# Mutating a minibinder against a DUF2147 protein

One arginine stands out in this binding site on a DUF2147 domain-containing protein from Chromatiaceae. Sitting in a target loop, it offers a salt bridge, a hydrogen bond and a surface to lean on. Its partner here is a 90-residue minibinder.

Target sequence: MMRRFRLLGILVLLVPLAAWSAEPSPVGFWLVQDGGAVVRLQEFGGVLNGRTVWMKESSYPSDDPEGRAGKPLLDDFNPNPALREHKRLGLQILSGFVPGDTPGVYSGGQVYNPRDGKTYSGTITLAGKDRLELRGYVVISLLGKTQTWTRVDPAKYGLKP

Starting binder: SPEFEAQRRFLLRVIRKYAKDPEDREELIDMVENPDEREGPPDVFATISEREYRRKHAPGTPQARAVEEWSRLAAILQRLLNEAKRDARQ

Modelled complex:
Amino acid sequence: MMRRFRLLGILVLLVPLAAWSAEPSPVGFWLVQDGGAVVRLQEFGGVLNGRTVWMKESSYPSDDPEGRAGKPLLDDFNPNPALREHKRLGLQILSGFVPGDTPGVYSGGQVYNPRDGKTYSGTITLAGKDRLELRGYVVISLLGKTQTWTRVDPAKYGLKP
Amino acid sequence: SPEFEAQRRFLLRVIRKYAKDPEDREELIDMVENPDEREGPPDVFATISEREYRRKHAPGTPQARAVEEWSRLAAILQRLLNEAKRDARQ
Repeated sequence: MMRRFRLLGILVLLVPLAAWSAEPSPVGFWLVQDGGAVVRLQEFGGVLNGRTVWMKESSYPSDDPEGRAGKPLLDDFNPNPALREHKRLGLQILSGFVPGDTPGVYSGGQVYNPRDGKTYSGTITLAGKDRLELRGYVVISLLGKTQTWTRVDPAKYGLKP
Repeated sequence: SPEFEAQRRFLLRVIRKYAKDPEDREELIDMVENPDEREGPPDVFATISEREYRRKHAPGTPQARAVEEWSRLAAILQRLLNEAKRDARQ
């Protein structure tokens, strides 16, 4: 008698939310422009952040003038002395990126450079599924520089997904 | 890009109106017209080793001077922008 239950057909049409996400995601593992590091981008609560998870050279060079050869590279230019003992490997260098008005653009973020201890404003722009552009700037986005990063398989670097 | 060209035109107007020191004004105009050619914006993932980076940025090198001058000019430009914003609220 209850032949009016056609609701099952509607449920099938609502399943493929993932099919609506045609645009690529910035989440994942990215080889920086020179190949010297892999940065993992992750999203928590709508905010995109990035952490260095692999470095080609993660230790001080053999000729380090302060005798640190072979020791892990530290965040030793950090303006906060209490943070200088932290390793550069594992350091969060991208923070606070949120979706912009344009699909594939993430703005309002910060870029930390452990080589000078300075933080810059940042914008991330996806260029397809396997490339992104990171722009770091001062004052306004015109006054900056852009690097191109390439998506990589973490297994190639001994990293877990 | 059209956005960058709009920003460039706006910054040049601010510099021409508010920058009083002739040398600073000339350097600010150059920075706004040629930003990609100046040292200073983030080199978070520089292609060079720690040793090479320290050598290129040692005191007295052109790279060290460029980074310091970039920071100085950016601070001046930010002050000029703040002044322009204050005037626009009148």

That arginine is the target's R115. The binder's third helix lies beside it, the preceding loop crosses the target's strands, and the first and fourth helices meet a largely hydrophobic target loop, V138 to L143.

Each candidate mutates the template, meaning the best design so far. All structures and binding changes here are computed predictions, not experimental observations.

## E39S

What happens when a glutamate in the binder's loop becomes serine?

Prediction: essentially no change. E39 has no lasting partner, and serine only grazes target L143, G144 and K145, so this position seems peripheral. The template stays.

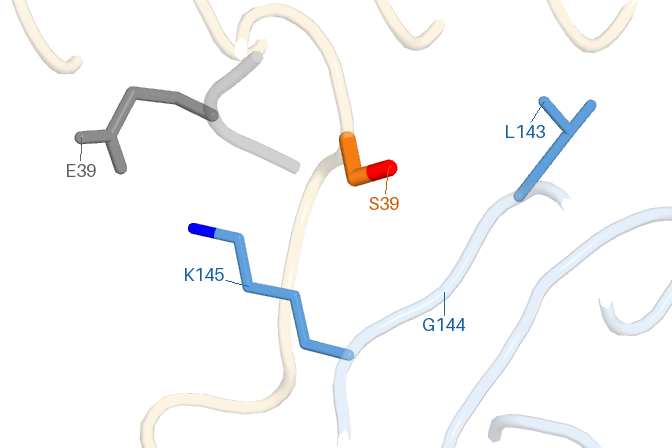
E39S near target L143, G144 and K145, with the old side chain in gray, the new one in orange and target residues in blue. In every panel, a dashed line is a polar contact in that particular model; the description keeps to bonds found in a majority of the models.

## S49K

Does lysine help just before helix 3?

Prediction: binding holds level. Serine skims target E57 and R115, while lysine rests against E57. The opposite charges form no salt bridge, and the mutation is not kept.

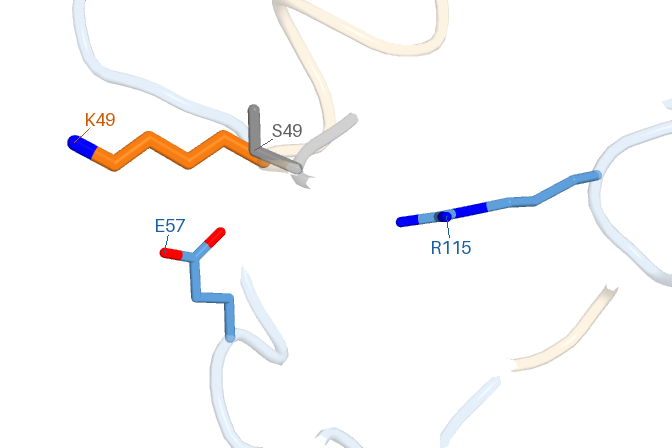
S49K beside target E57 and R115.

## R8V

Can valine replace an arginine in helix 1?

Prediction: a loss. Arginine lies against target L142, which the shorter valine hardly reaches. Binder F4 also loses its packing on target R135 and S141, suggesting that the helix sits less snugly. R8 stays.

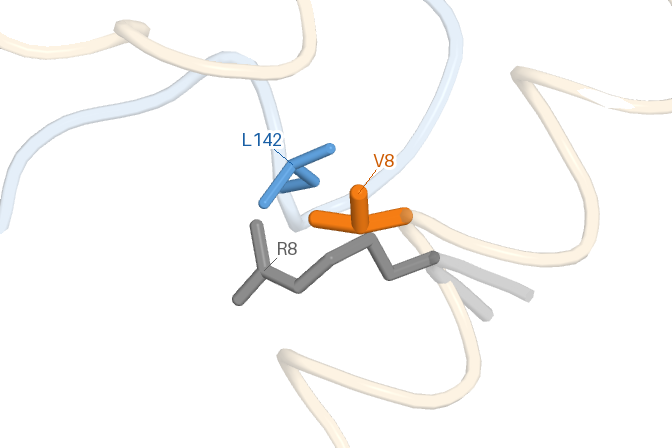
R8V beside target L142.

## I48G

What if loop position 48 gives up its side chain?

Prediction: a gain, and I48G enters the template. The backbone keeps its hydrogen bond to target R115 and adds one to D34. Nearby, binder A46 bonds to target R115, and binder T47 to target G36. Glycine's flexibility may let the loop settle closer.

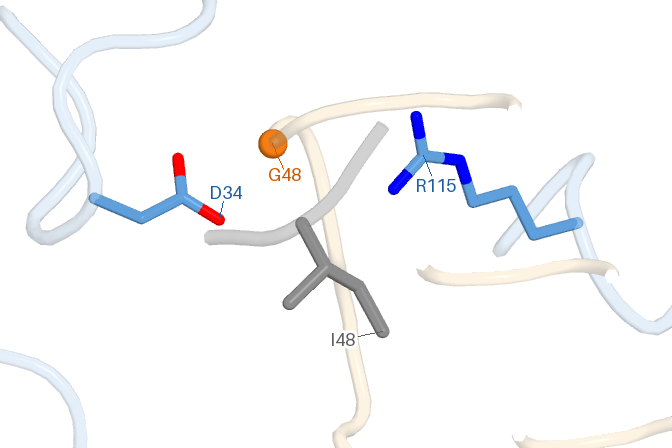
I48G with target D34 and R115.

## F4Y, R38E, P41R and T47S

How does a tyrosine in helix 1 fare alongside three loop mutations?

Prediction: together they bring a gain, and all four carry forward. Y4 keeps phenylalanine's packing and adds a hydrogen bond to target R135. E38 reaches target K145, where R38 has no stable contact. R41 trades proline's backbone bond with target K145 for a bond to G144's backbone. S47 leaves target V32 but adds a bond to A37's backbone. No single mutation can claim the credit.

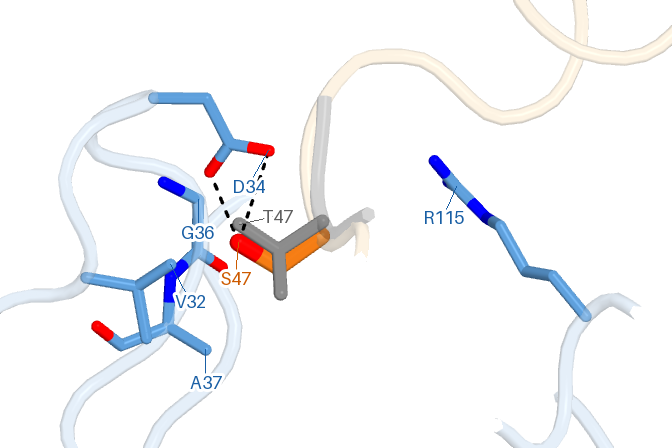
T47S among target V32, D34, G36, A37 and R115.

## R41K

Does it matter which positive residue occupies position 41?

Prediction: no appreciable change. Lysine preserves the bond to target G144's backbone and the packing on K145, so arginine's particular head group appears dispensable. The template keeps R41.

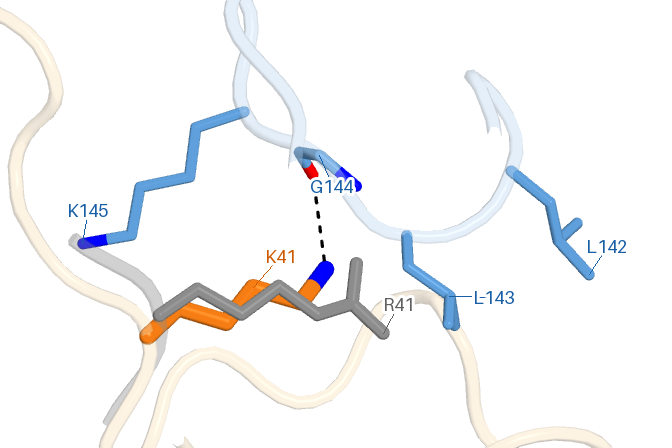
R41K along target L142 to K145.

## R41V and Y53D

What about valine at 41, with aspartate in helix 3?

Prediction: the pair is neutral and is set aside. V41 lies against target G144 and K145, bonding to K145 through its backbone. D53 adds a salt bridge to target R115, where tyrosine only packs. An attractive new contact need not improve a design.

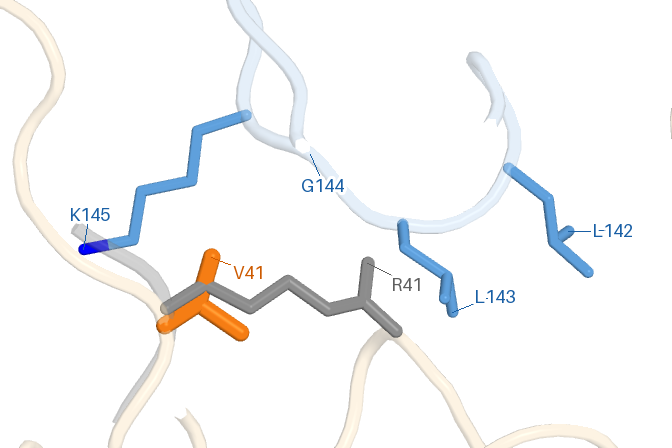
R41V along target L142 to K145.

## R51F

Can an aromatic ring replace this helix 3 arginine?

Prediction: the swap produces a loss. R51 packs against target P61 and D63, hydrogen-bonds to S62 and forms a salt bridge with D63. Phenylalanine exchanges all that for contact with target P65. This acidic loop seems to favor a positive partner, and R51 remains.

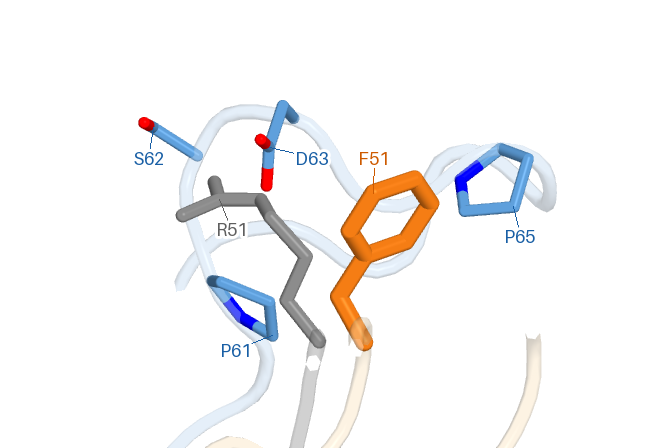
R51F with target P61, S62, D63 and P65.

## S47H and R51H

How do histidines fare at positions 47 and 51?

Prediction: a loss, so neither is kept. H47 lacks serine's side-chain bonds to target D34 and the backbones of G36 and A37. H51 hydrogen-bonds to target D63 but, being mostly uncharged, forms no salt bridge. Either mutation could be responsible.

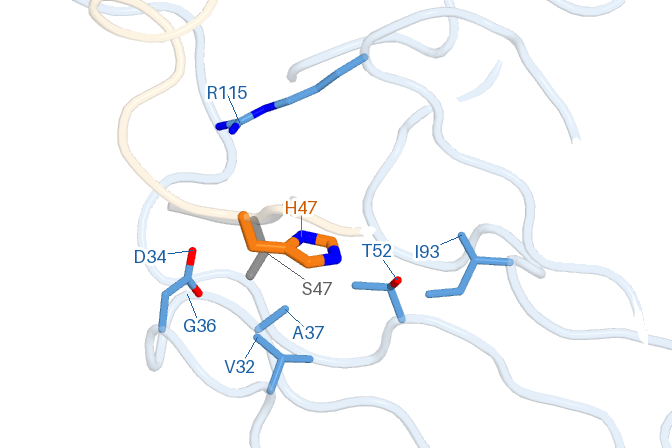
S47H among target residues including V32, D34, G36 and A37.

## Q7E, V14I, D43N and F45D

What follows from pairing two helix 1 mutations with two in the loop?

Prediction: a large loss, leaving the template as it is. F45 nestles against target V32, I93 and P114. Aspartate loses I93 and P114 and brings negative charge near target D34, a plausible cause. However, E7 also drops the bond to target S141, and N43 the salt bridge to target K145. Position 14 stays out of contact.

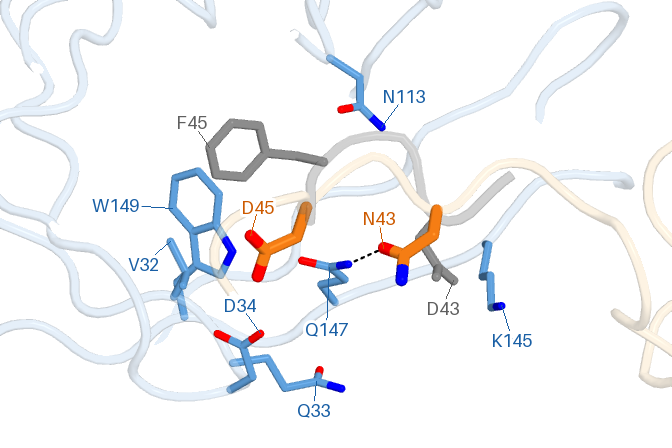
F45D and D43N with target residues including V32, D34, N113, K145 and Q147.

## Q7K and F45H

How does lysine at 7 combine with a polar ring at 45?

Prediction: the loss is large, and both are dropped. H45 retains phenylalanine's contacts, though burying a polar ring may be costly. K7 loses glutamine's whole hold on target I140, S141 and L142, and binder Y4 leaves target R135. The damage could come from either site.

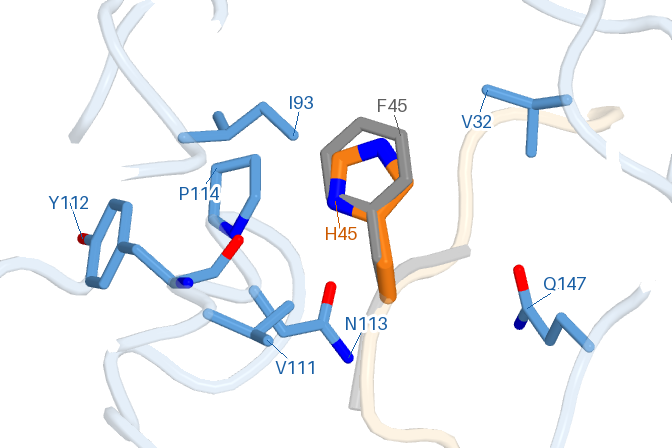
F45H with target residues including V32, I93, Y112 and P114.

## V44I and A46I

Does more hydrophobic bulk in the loop help?

Prediction: little difference. I44 keeps valine's contacts with target Y120 and G136 and extends to G144 and K145. I46 rests on target P114 and R115, where alanine makes only glancing contact. Binder Q7 loses its bond to target S141, perhaps offsetting these additions. The template stands.

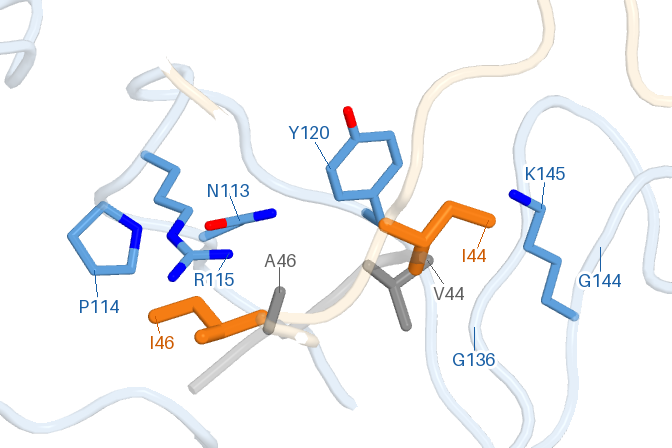
V44I and A46I with target residues including P114, R115, Y120 and G136.

## E38Y and R41P

What if 38 becomes tyrosine and 41 returns to proline?

Prediction: this candidate suffers a large loss and is discarded. Y38 scarcely reaches target K145, P41 lacks the bond to target G144, and binder D43 loses its salt bridge to K145. Since earlier templates contain P41, the cost may depend on its neighbors.

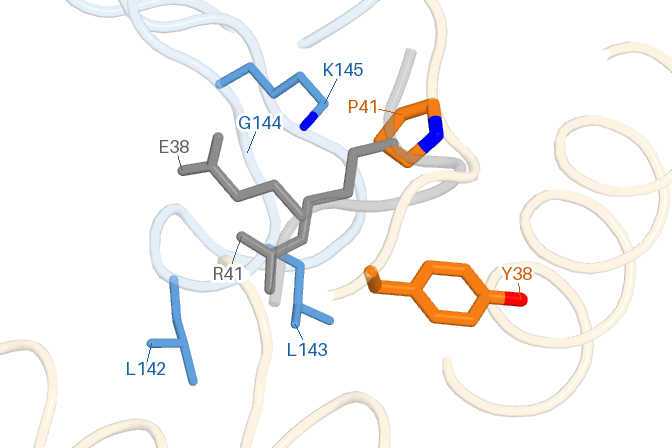
R41P and E38Y along target L142 to K145.

## R41E and E50R

What does reversing a charge in both the loop and helix 3 do?

Prediction: a large loss, and neither carries forward. E41 forms a salt bridge with target K145, while binder D43 loses its own. R50 forfeits glutamate's bridges to target R88 and R115. Arginine facing arginines is the likelier culprit, though it is not tested alone.

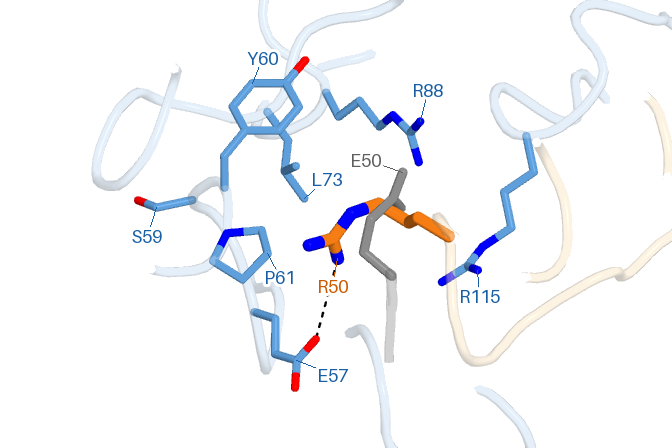
E50R with target residues including P61, L73, R88 and R115.

## F45D, A46G, S47N and Q78L

How do three consecutive loop mutations fare with leucine in helix 4?

Prediction: a large loss rules out the set. D45 touches target W149 but abandons V32, I93 and P114. N47 loses serine's hydrogen bonds, G46 gains a backbone bond to target N113, and L78 sits clear of the target. Positions 45 and 47 are the probable sources.

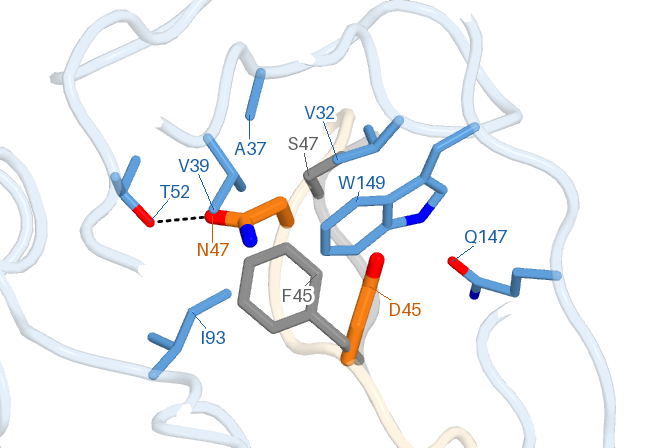
F45D and S47N with target residues including V32, A37, I93 and W149.

## V44M

Is a longer, flexible side chain useful at 44?

Prediction: binding is about the same. Methionine adds target Y137 and G144 to valine's contacts. The position appears to tolerate several hydrophobic shapes without rewarding size, so V44 stays.

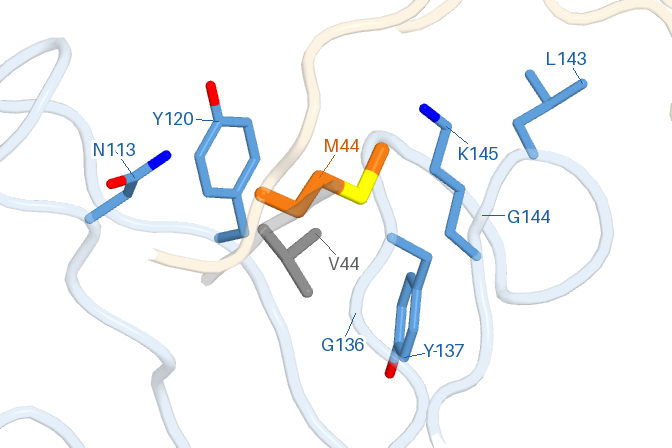
V44M with target residues including Y120, G136, Y137 and G144.

## L77E

Can helix 4 carry glutamate in place of leucine?

Prediction: this lone mutation causes a large loss. L77 sits against target V139, whereas glutamate meets L143. Binder Y4 also loses target R135 and S141. A charge against this greasy loop probably disturbs the wider interface, and L77 is retained.

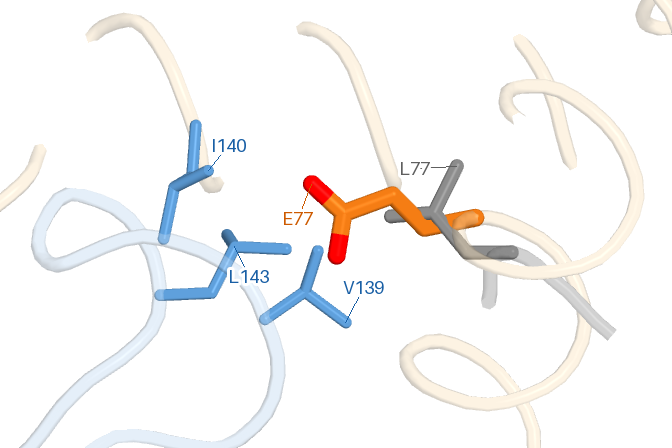
L77E with target V139, I140 and L143.

## F45P and W70Y

What comes of proline in the loop and tyrosine in helix 4?

Prediction: a gain, and both join the template. P45 keeps contact with target I93 and the backbone bond to Q147, exchanging V32 and P114 for W149. Y70 replaces tryptophan's packing on target V138 with a hydrogen bond to L143's backbone. Proline may stiffen the loop while staying nonpolar, but the two effects cannot be separated.

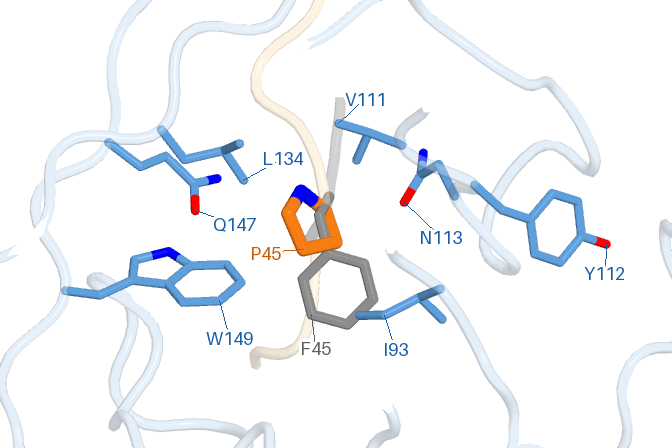
F45P with target residues including I93, Q147 and W149.

## The resulting design

The best design carries F4Y, R38E, P41R, F45P, T47S, I48G and W70Y. It shows a large predicted gain over the start, with a confidently modelled interface.

Final binder: SPEYEAQRRFLLRVIRKYAKDPEDREELIDMVENPDEEEGRPDVPASGSEREYRRKHAPGTPQARAVEEYSRLAAILQRLLNEAKRDARQ

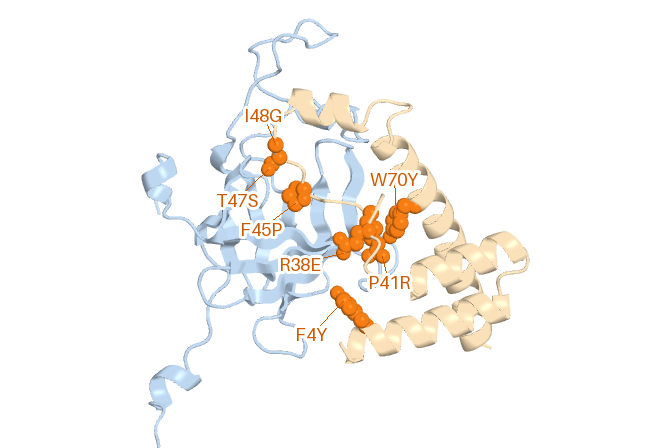
The final complex, with the target in pale blue, the binder in pale orange and side chains that differ from the start as orange spheres.

## What this target wants

The predictions favor a close-fitting binder loop: nonpolar residues at 44 and 45 against the target's strands, a small hydroxyl side chain at 47, and glycine at 48 beside target D34 and R115. Glycine's benefit is seen alone, while the preferences at 45 and 47 are inferred from combined mutations.

In helix 3, they favor complementary charges, with binder E50 facing target R88 and R115, and binder R51 facing target D63. Along the target's hydrophobic loop, they favor leucine at binder position 77 and a long side chain at 8. Binder Y4, Q7 and Y70 supply hydrogen bonds, though their individual worth is less certain.

Binder positions 39 and 49 tolerate the substitutions tried, 41 accepts arginine, lysine or valine, and extra bulk at 44 earns nothing. The predictions argue against negative charge at 45 or 77, larger side chains at 47, and giving up the salt bridges at 50 and 51.